The binder covers a patch of methylated-DNA--protein-cysteine methyltransferase from Bacteroidota centred on a helix bearing arginines and alanines, together with the loops beside it. It is an 81-residue minibinder that meets this surface through its strands and loops. Structures and outcomes alike are computed, so every statement about binding is a prediction from a modelled interface, not a measurement.

Target sequence: MNNTSLTDNTGFTDRYPWIFEKSSISSDKDAIINMTEIATPLGPMLAGATSKGVCLLEFTNRIRLEKEFTDLQNLLNAVMVAGRNSYLDQLENELTEYFEGKRKTFFVPLHTPGNDFSQAVWKTLQEIPYGKTCSYKEQAEMMNNPKAIRAIASTNGRNRLAIIVPCHRVIGSDGNMTGYAAGIDKKKWLLKFERNNSEIEEGYLF

Starting binder: MKIDFALPDGEVISLEEAKKLVEEKKGATLTLMISFNESDADDPDNPSGYHLDEQEVFFKTVEELEAYAEKKKKEFEEENQ

Here is the predicted structure of the unmutated complex.
Amino acid sequence: MNNTSLTDNTGFTDRYPWIFEKSSISSDKDAIINMTEIATPLGPMLAGATSKGVCLLEFTNRIRLEKEFTDLQNLLNAVMVAGRNSYLDQLENELTEYFEGKRKTFFVPLHTPGNDFSQAVWKTLQEIPYGKTCSYKEQAEMMNNPKAIRAIASTNGRNRLAIIVPCHRVIGSDGNMTGYAAGIDKKKWLLKFERNNSEIEEGYLF
Amino acid sequence: MKIDFALPDGEVISLEEAKKLVEEKKGATLTLMISFNESDADDPDNPSGYHLDEQEVFFKTVEELEAYAEKKKKEFEEENQ
Repeated sequence: MNNTSLTDNTGFTDRYPWIFEKSSISSDKDAIINMTEIATPLGPMLAGATSKGVCLLEFTNRIRLEKEFTDLQNLLNAVMVAGRNSYLDQLENELTEYFEGKRKTFFVPLHTPGNDFSQAVWKTLQEIPYGKTCSYKEQAEMMNNPKAIRAIASTNGRNRLAIIVPCHRVIGSDGNMTGYAAGIDKKKWLLKFERNNSEIEEGYLF
Repeated sequence: MKIDFALPDGEVISLEEAKKLVEEKKGATLTLMISFNESDADDPDNPSGYHLDEQEVFFKTVEELEAYAEKKKKEFEEENQ
């Protein structure tokens, strides 16, 4: 009898048992979040998707990772279950292409719980072009609300979809690297990686 | 620790401005913002210095808003003992 779980040899669940402790008590939940690990050049990432799309993509060194997972389960009234769905398969393919320098835009459907303001903020992040950056002030200008800068910055930090929703592309007005939940080194790497691949696709190395 | 509030569109206003708004409009929907370092409270380039709560709350009266703000301050202080 084959286990329908993609991680039925228990390697994934053994590495992250804390993800699944509440998941084994699932009798009255509205949804399932399928969970998998994706290997990347920046280290492993934990990915989750519901039947509506990808809701989680995080580096394993993210600050307060366990709390973020608990919060997401509560927001969606969902249980996390080791396994894959078609959204996670698409995500892994698109991430592979991204890290190969071949993909600049993600098409995998997303499921991002949040109020209208949060949705608007995360939409502005997705409008920042690959290989480019913007300041928090510029992000507020995109939303026609210069008085929202602090609320925007805080909301950027609640982004659960690293890379795909590119909060790494927001930097301080003077170019300072500030605030990235997975650490400044990963932010710098992503920015440099994207910049280098943008120059290659513009056609010439000088 | 400083308490501010955000409007539904994200505009951040002071506690005193929030009280005035609640009184003048006979209620307002606001989100609490906590600033941990008052010298950096308005610095948009240091997002670790403040936190916008996720919940929007309707405050019918200034008293409700003040009670909520005090409750949140107490909860934060207890979590950090």

Each variant is made from and compared with the parent sequence, the best design up to that point. All substitutions are in the binder, and residues numbered above 81 belong to the target.

## Variant 1

D9N changes a loop aspartate with a backbone hydrogen bond to target Asn145, and S35Y a strand serine hydrogen-bonded to Arg150. Predicted affinity rises, and this variant becomes the parent sequence. Asn9 keeps the backbone bond, while Tyr35 lies against Arg150. Binder Pro44 and Pro47 gain contact with Arg150 and Tyr136, respectively, and Asp4 loses its salt bridge to Arg150. An aromatic ring plausibly suits arginine's flat, charged end, although neither substitution is tested alone.

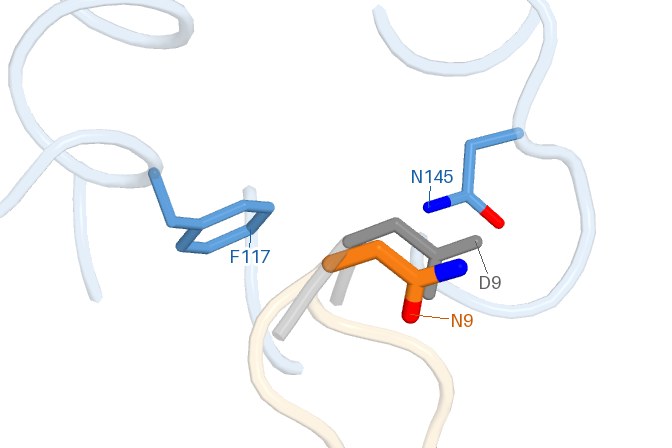
D9N near target Phe117 and Asn145, with the old side chain gray, the new one orange and target residues blue. In every panel, a dashed line is a polar contact in that particular model; a bond that most other predictions lack is treated as absent in the text.

## Variant 2

V12K, Y35D, P44F and P47E come together. Binder Val12 pairs backbone to backbone with Lys147, Tyr35 and Pro44 rest on Arg150, and Pro47 touches Tyr136, Ala153 and Gly179. The variant comes out far behind in the prediction. Phe44 reaches Tyr136 and Ala153, but Glu47 has no lasting partner, Asp35 only grazes Arg150, and Lys12 brings positive charge beside that arginine. Lost packing and repulsion may both contribute.

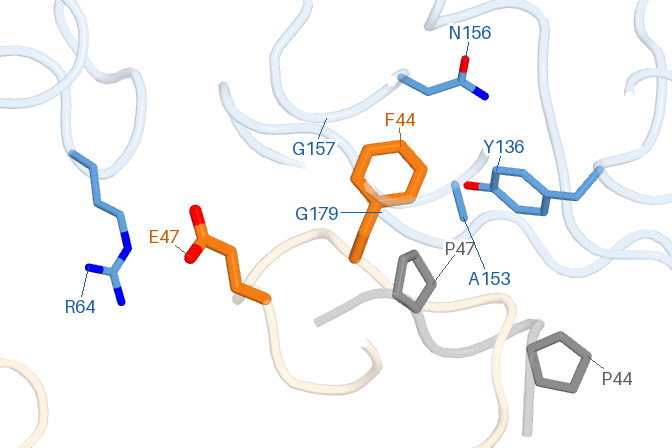
P47E and P44F near target Tyr136, Ala153 and Gly179, with the old binder overlaid on the new pose.

## Variant 3

G10Q, E54Q, E79Q and N80Q each introduce glutamine. Binder Gly10 lightly contacts Phe117, Ala148 and their neighbours, Glu54 forms salt bridges with Arg158 and Arg160, and Glu79 and Asn80 make polar contacts with target Arg64. The predicted effect is strongly negative. The binder cannot be placed reliably, so no new contacts can be read. Crowding at position 10 and the removal of acidic groups are possible causes.

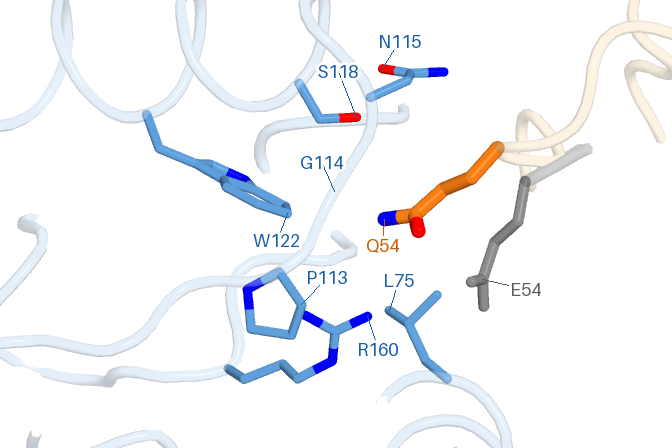
E54Q with target Asn115, Trp122 and Arg160.

## Variant 4

G10Q, at the glycine beside target Phe117, is paired with A41Y, at a loop alanine whose backbone hydrogen-bonds to Arg150. Predicted affinity falls sharply. Again no dependable arrangement of the complex emerges. Sharing G10Q with variant 3 suggests that glutamine fits poorly here, but the tyrosine could also be responsible.

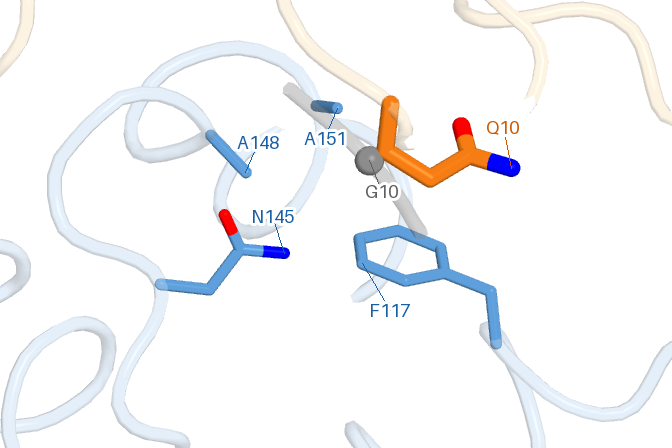
G10Q among target Phe117, Asn145, Ala148 and Ala151.

## Variant 5

This variant combines K20E, P44E, H51I and E54P. Binder Lys20 has no regular target partner, Pro44 contacts Arg150, His51 brushes Ser154 and Arg158, and Glu54 pairs with Arg158 and Arg160. The set is predicted to impair binding severely. Glu20 remains uninvolved, Glu44 skims Ile149, and Ile51 stays peripheral. Pro54 touches Arg158 but cannot form salt bridges, while binder Tyr35 leaves Arg150 and Asp45 leaves Gly172 and Ser173. The cost probably arises at several sites.

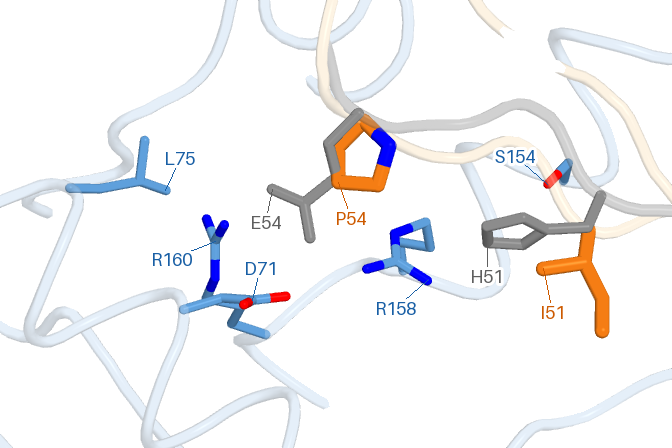
E54P and H51I near target Ser154, Arg158 and Arg160.

## Variant 6

N37D, A41E, P44E and P47S all fall in one binder loop. Asn37 makes no consistent contact, Ala41 and Pro44 engage Arg150, and Pro47 sits against Tyr136, Ala153 and Gly179. In the prediction, the variant trails far behind its parent. Of the new residues only Glu44 reaches the target, faintly, at Tyr136, and binder Asp45 loses its backbone bond to Thr178. Removing both prolines may loosen the loop.

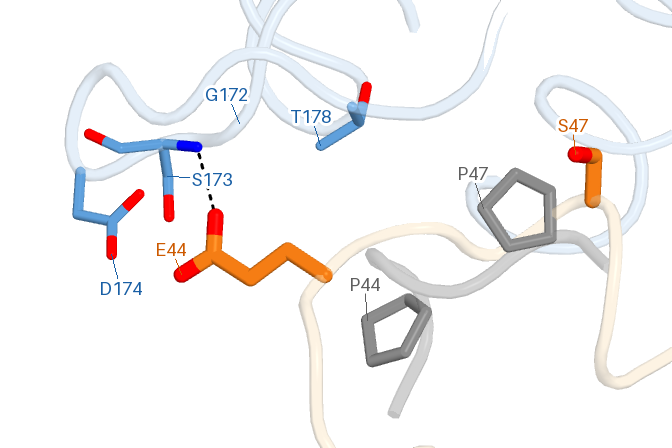
P44E and P47S with target Gly172, Ser173, Asp174 and Thr178, the old binder superimposed on the new pose.

## Variant 7

M33W enlarges a strand methionine lying on target Arg150 and Ala151, and D42Q replaces a loop aspartate with a backbone bond to Arg150. Predicted affinity drops steeply. Trp33 keeps both partners, but Gln42 scarcely reaches Arg150. The binder also loses Tyr35's packing and, at Lys147, both Glu11's salt bridge and Val12's backbone bond. The bulky indole may push neighbouring strands off the surface.

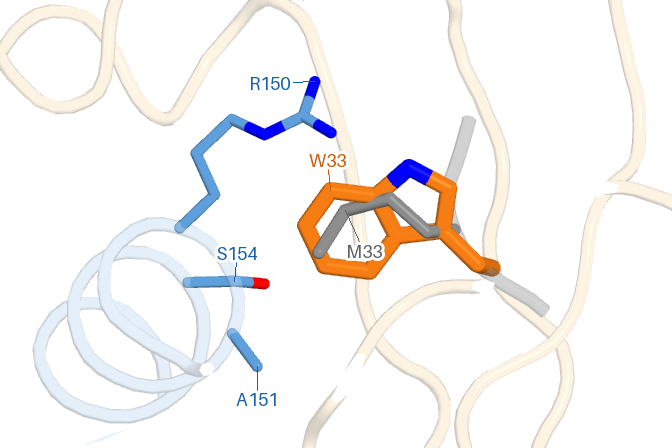
M33W beside target Arg150, Ala151 and Ser154.

## Variant 8

E11A, D45N, P47L and L52N span the interface. Binder Glu11 pairs with Lys147, Asp45 touches Gly172 and hydrogen-bonds to Ser173 and Thr178, and Pro47 rests on Tyr136. Leu52 contacts Phe117 and Ala151, with a backbone bond to Ser154. The predicted effect is large and negative. No reliable binding geometry results, so contacts cannot show which substitution matters most.

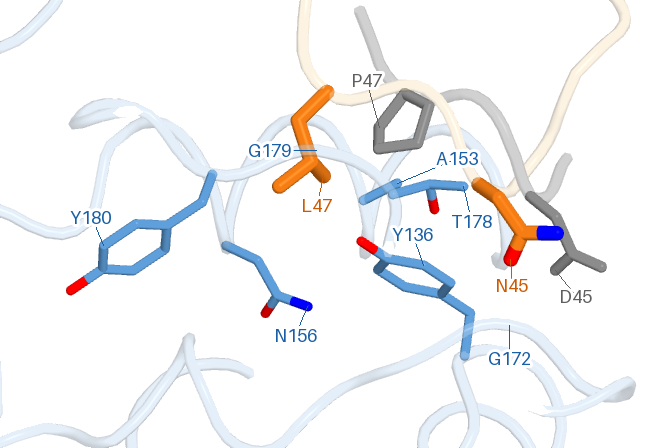
P47L and D45N near target Tyr136, Ala153, Gly172 and Thr178.

## Variant 9

E54D shortens the glutamate bridging target Arg158 and Arg160, and Q55N shortens a loop neighbour with no persistent contact. Predicted affinity is essentially unchanged, and the parent sequence stays. Asp54 forms salt bridges with target Lys67 and Arg158, still close to the like charge of target Asp71. Exchanging one basic partner for another may explain the tolerance.

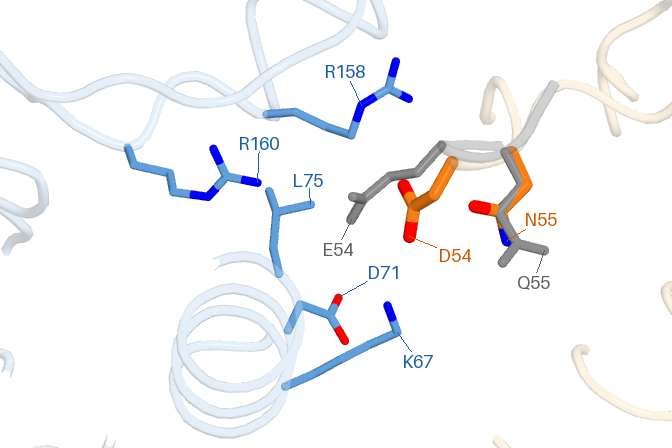
E54D and Q55N near target Lys67, Asp71, Arg158 and Arg160.

## Variant 10

N9D restores the original residue at the backbone bond to target Asn145, and H51E replaces a strand histidine at the fringe of Ser154 and Arg158. The variant comes out about level in the prediction and is not kept. Asp9 retains the bond. Glu51 gains salt bridges to target Arg64 and Arg158, while binder Glu54 loses its bridge to Arg160, so gains and losses may cancel.

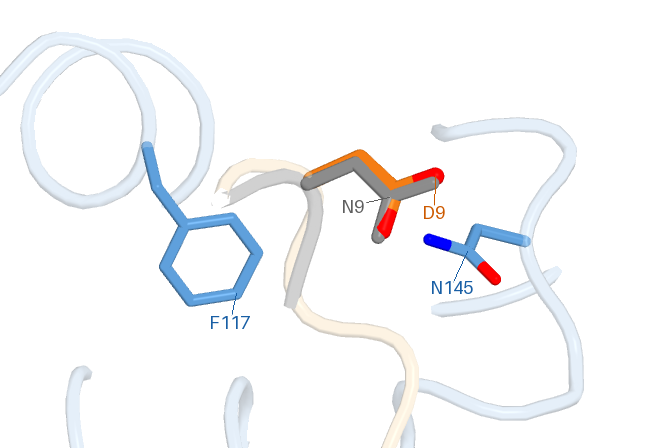
N9D beside target Phe117 and Asn145.

## Variant 11

P47S removes the proline on target Tyr136, Ala153 and Gly179, and E54P the acid paired with Arg158 and Arg160. Together they are predicted to impair binding greatly. Ser47 hydrogen-bonds to Tyr136 and touches Ala153, while Pro54 contacts Arg158 and gains a backbone bond to Asn115. These bonds apparently do not make up for the ring at 47, the charge at 54, or both.

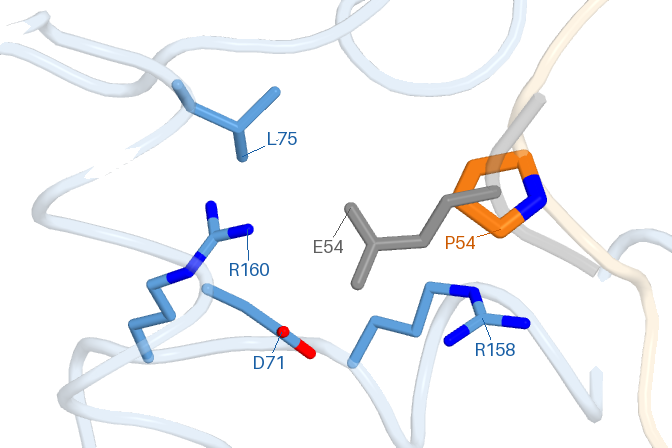
E54P near target Asp71, Leu75, Arg158 and Arg160.

## Variant 12

V12G strips the side chain from the strand residue paired with target Lys147, and D45P replaces the aspartate contacting Gly172, Ser173 and Thr178. Predicted affinity falls. Gly12 keeps the backbone pairing, whereas Pro45 lies against Tyr136, Ile149, Arg150 and Ala153 instead. Binder Met33, Pro44 and Tyr50 each lose some packing, suggesting that the new contacts displace existing ones.

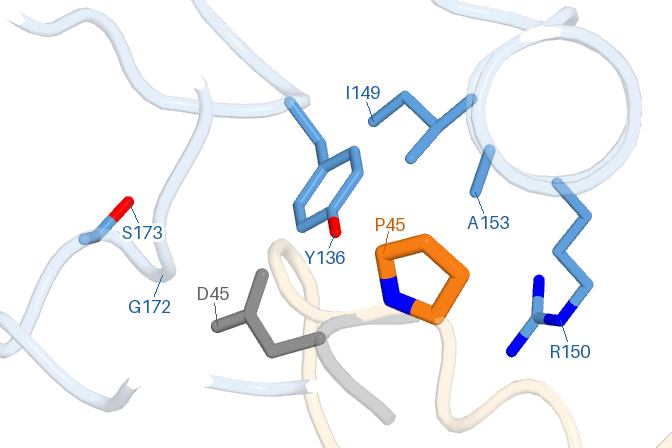
D45P with target Tyr136, Arg150, Gly172 and Ser173.

## Variant 13

P8D, G10Y, E11Q and N80T are combined. Binder Pro8 and Gly10 just reach Phe117, Glu11 forms a salt bridge with Lys147, and Asn80 hydrogen-bonds to target Arg64. The prediction puts this variant far behind. Tyr10 settles against Phe117 and Ala151, but Gln11 touches Lys147 without charge pairing, and binder Val12 loses its backbone bond. Asp8 and Thr80 make little or no contact. As with glutamine, bulk at position 10 may dislodge the strand.

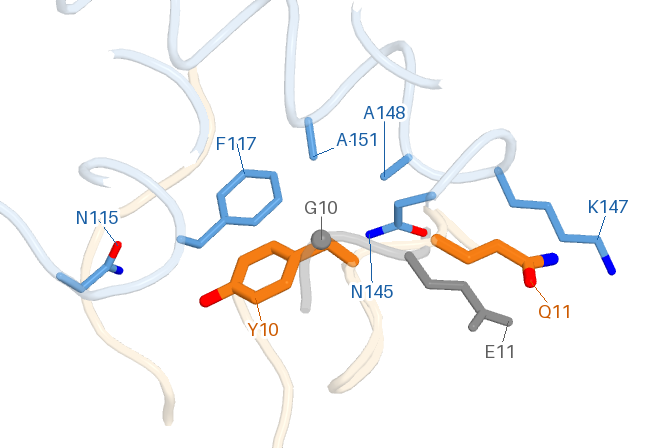
G10Y and E11Q near target Phe117, Lys147 and Ala151.

## Variant 14

The substitutions are S39E, H51Q, E54D and E56Q. Binder Ser39 has no stable contact, His51 grazes Ser154 and Arg158, Glu54 bridges Arg158 and Arg160, and Glu56 lies against Asn115. The variant comes out ahead in the prediction and becomes the parent sequence. Glu39 stays free, Gln51 remains marginal, Asp54 touches Arg158 without a salt bridge, and Gln56 keeps Asn115. These contacts do not explain the gain.

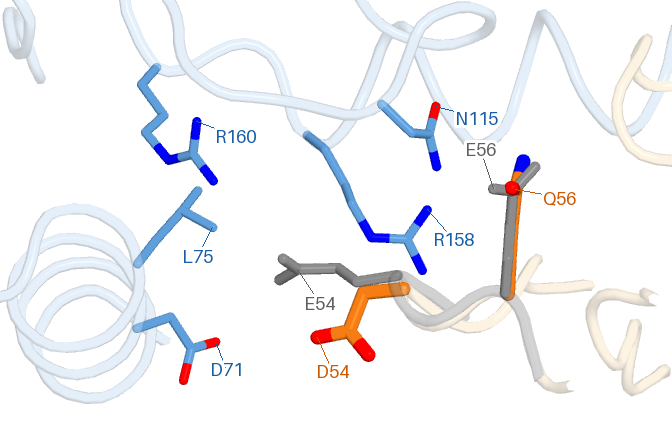
E54D and E56Q near target Asp71, Asn115 and Arg158.

## Variant 15

Y35D and A41E change two binder residues that engage Arg150, Q51L one that brushes target Arg64, Ser154 and Arg158, and Q55E one without a regular partner. The predicted effect is negative. Leu51 skims Ser154, and the other new residues make no lasting contact. Binder Asp4 regains its salt bridge to Arg150, but Pro44 leaves that arginine and Asp45 leaves Gly172 and Ser173. As in variant 2, aspartate seems a poor replacement for the ring.

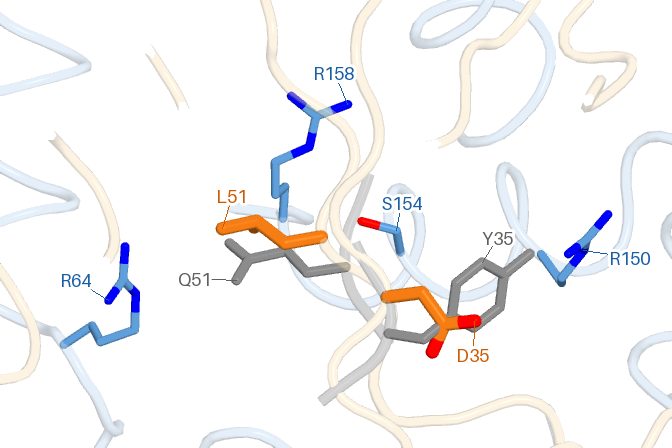
Q51L and Y35D near target Arg64, Arg150, Ser154 and Arg158.

## Variant 16

D45S, Y50E, D53A and D54V are made together. Binder Asp45 holds the target loop around Ser173, Tyr50 covers Arg150 and Ala153, and Asp54 contacts Arg158, which Asp53 only brushes. Predicted affinity falls by a wide margin. The binder shifts, with Ser45 and Val54 making backbone bonds to Gly179 and Asn115, respectively. Glu50 and Ala53 lack steady partners, and binder Leu52 loses Ala151 and Ser154. Removing the aromatic ring may contribute to the shift.

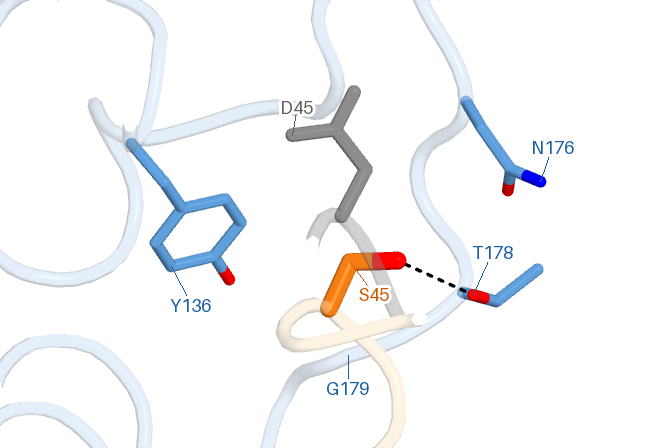
D45S near target Tyr136, Thr178 and Gly179, with the old binder overlaid on the new pose.

## Final design and target preferences

The best design is variant 14, which carries D9N, S35Y, S39E, H51Q, E54D and E56Q and is predicted to bind far better than the starting binder.

Final binder: MKIDFALPNGEVISLEEAKKLVEEKKGATLTLMIYFNEEDADDPDNPSGYQLDDQQVFFKTVEELEAYAEKKKKEFEEENQ

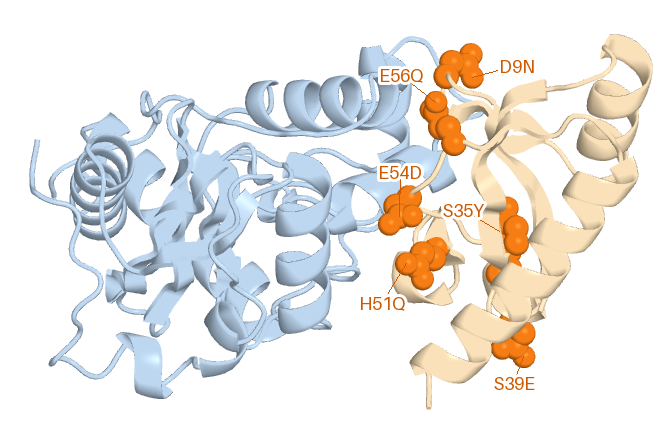
The final complex, with the target pale blue, the binder pale orange and side chains that differ from the start as orange spheres.

Because every variant combines substitutions, preferences at single positions are inferences. The predictions favor surrounding target Arg150 with aromatic and nonpolar side chains: binder Tyr35, Tyr50, Met33 and Pro44, with Leu52 on neighbouring Ala151. On one flank they favor Pro47 against Tyr136 and Ala153, and Asp45 hydrogen-bonded to Ser173 and Thr178. On another they favor glycine at 10, glutamate at 11 for Lys147, and intact backbone pairing at 12. Near Arg158, either acid serves at binder position 54, while 51 accepts several polar residues.

The predictions disfavor variants that add bulk at binder positions 10 or 33, replace the prolines at 44 and 47, remove the acids at 11, 45 or 54, or exchange either interface tyrosine for an acid. Although Arg150 is positively charged, the modelled interface favors packing around it over adding negative charge.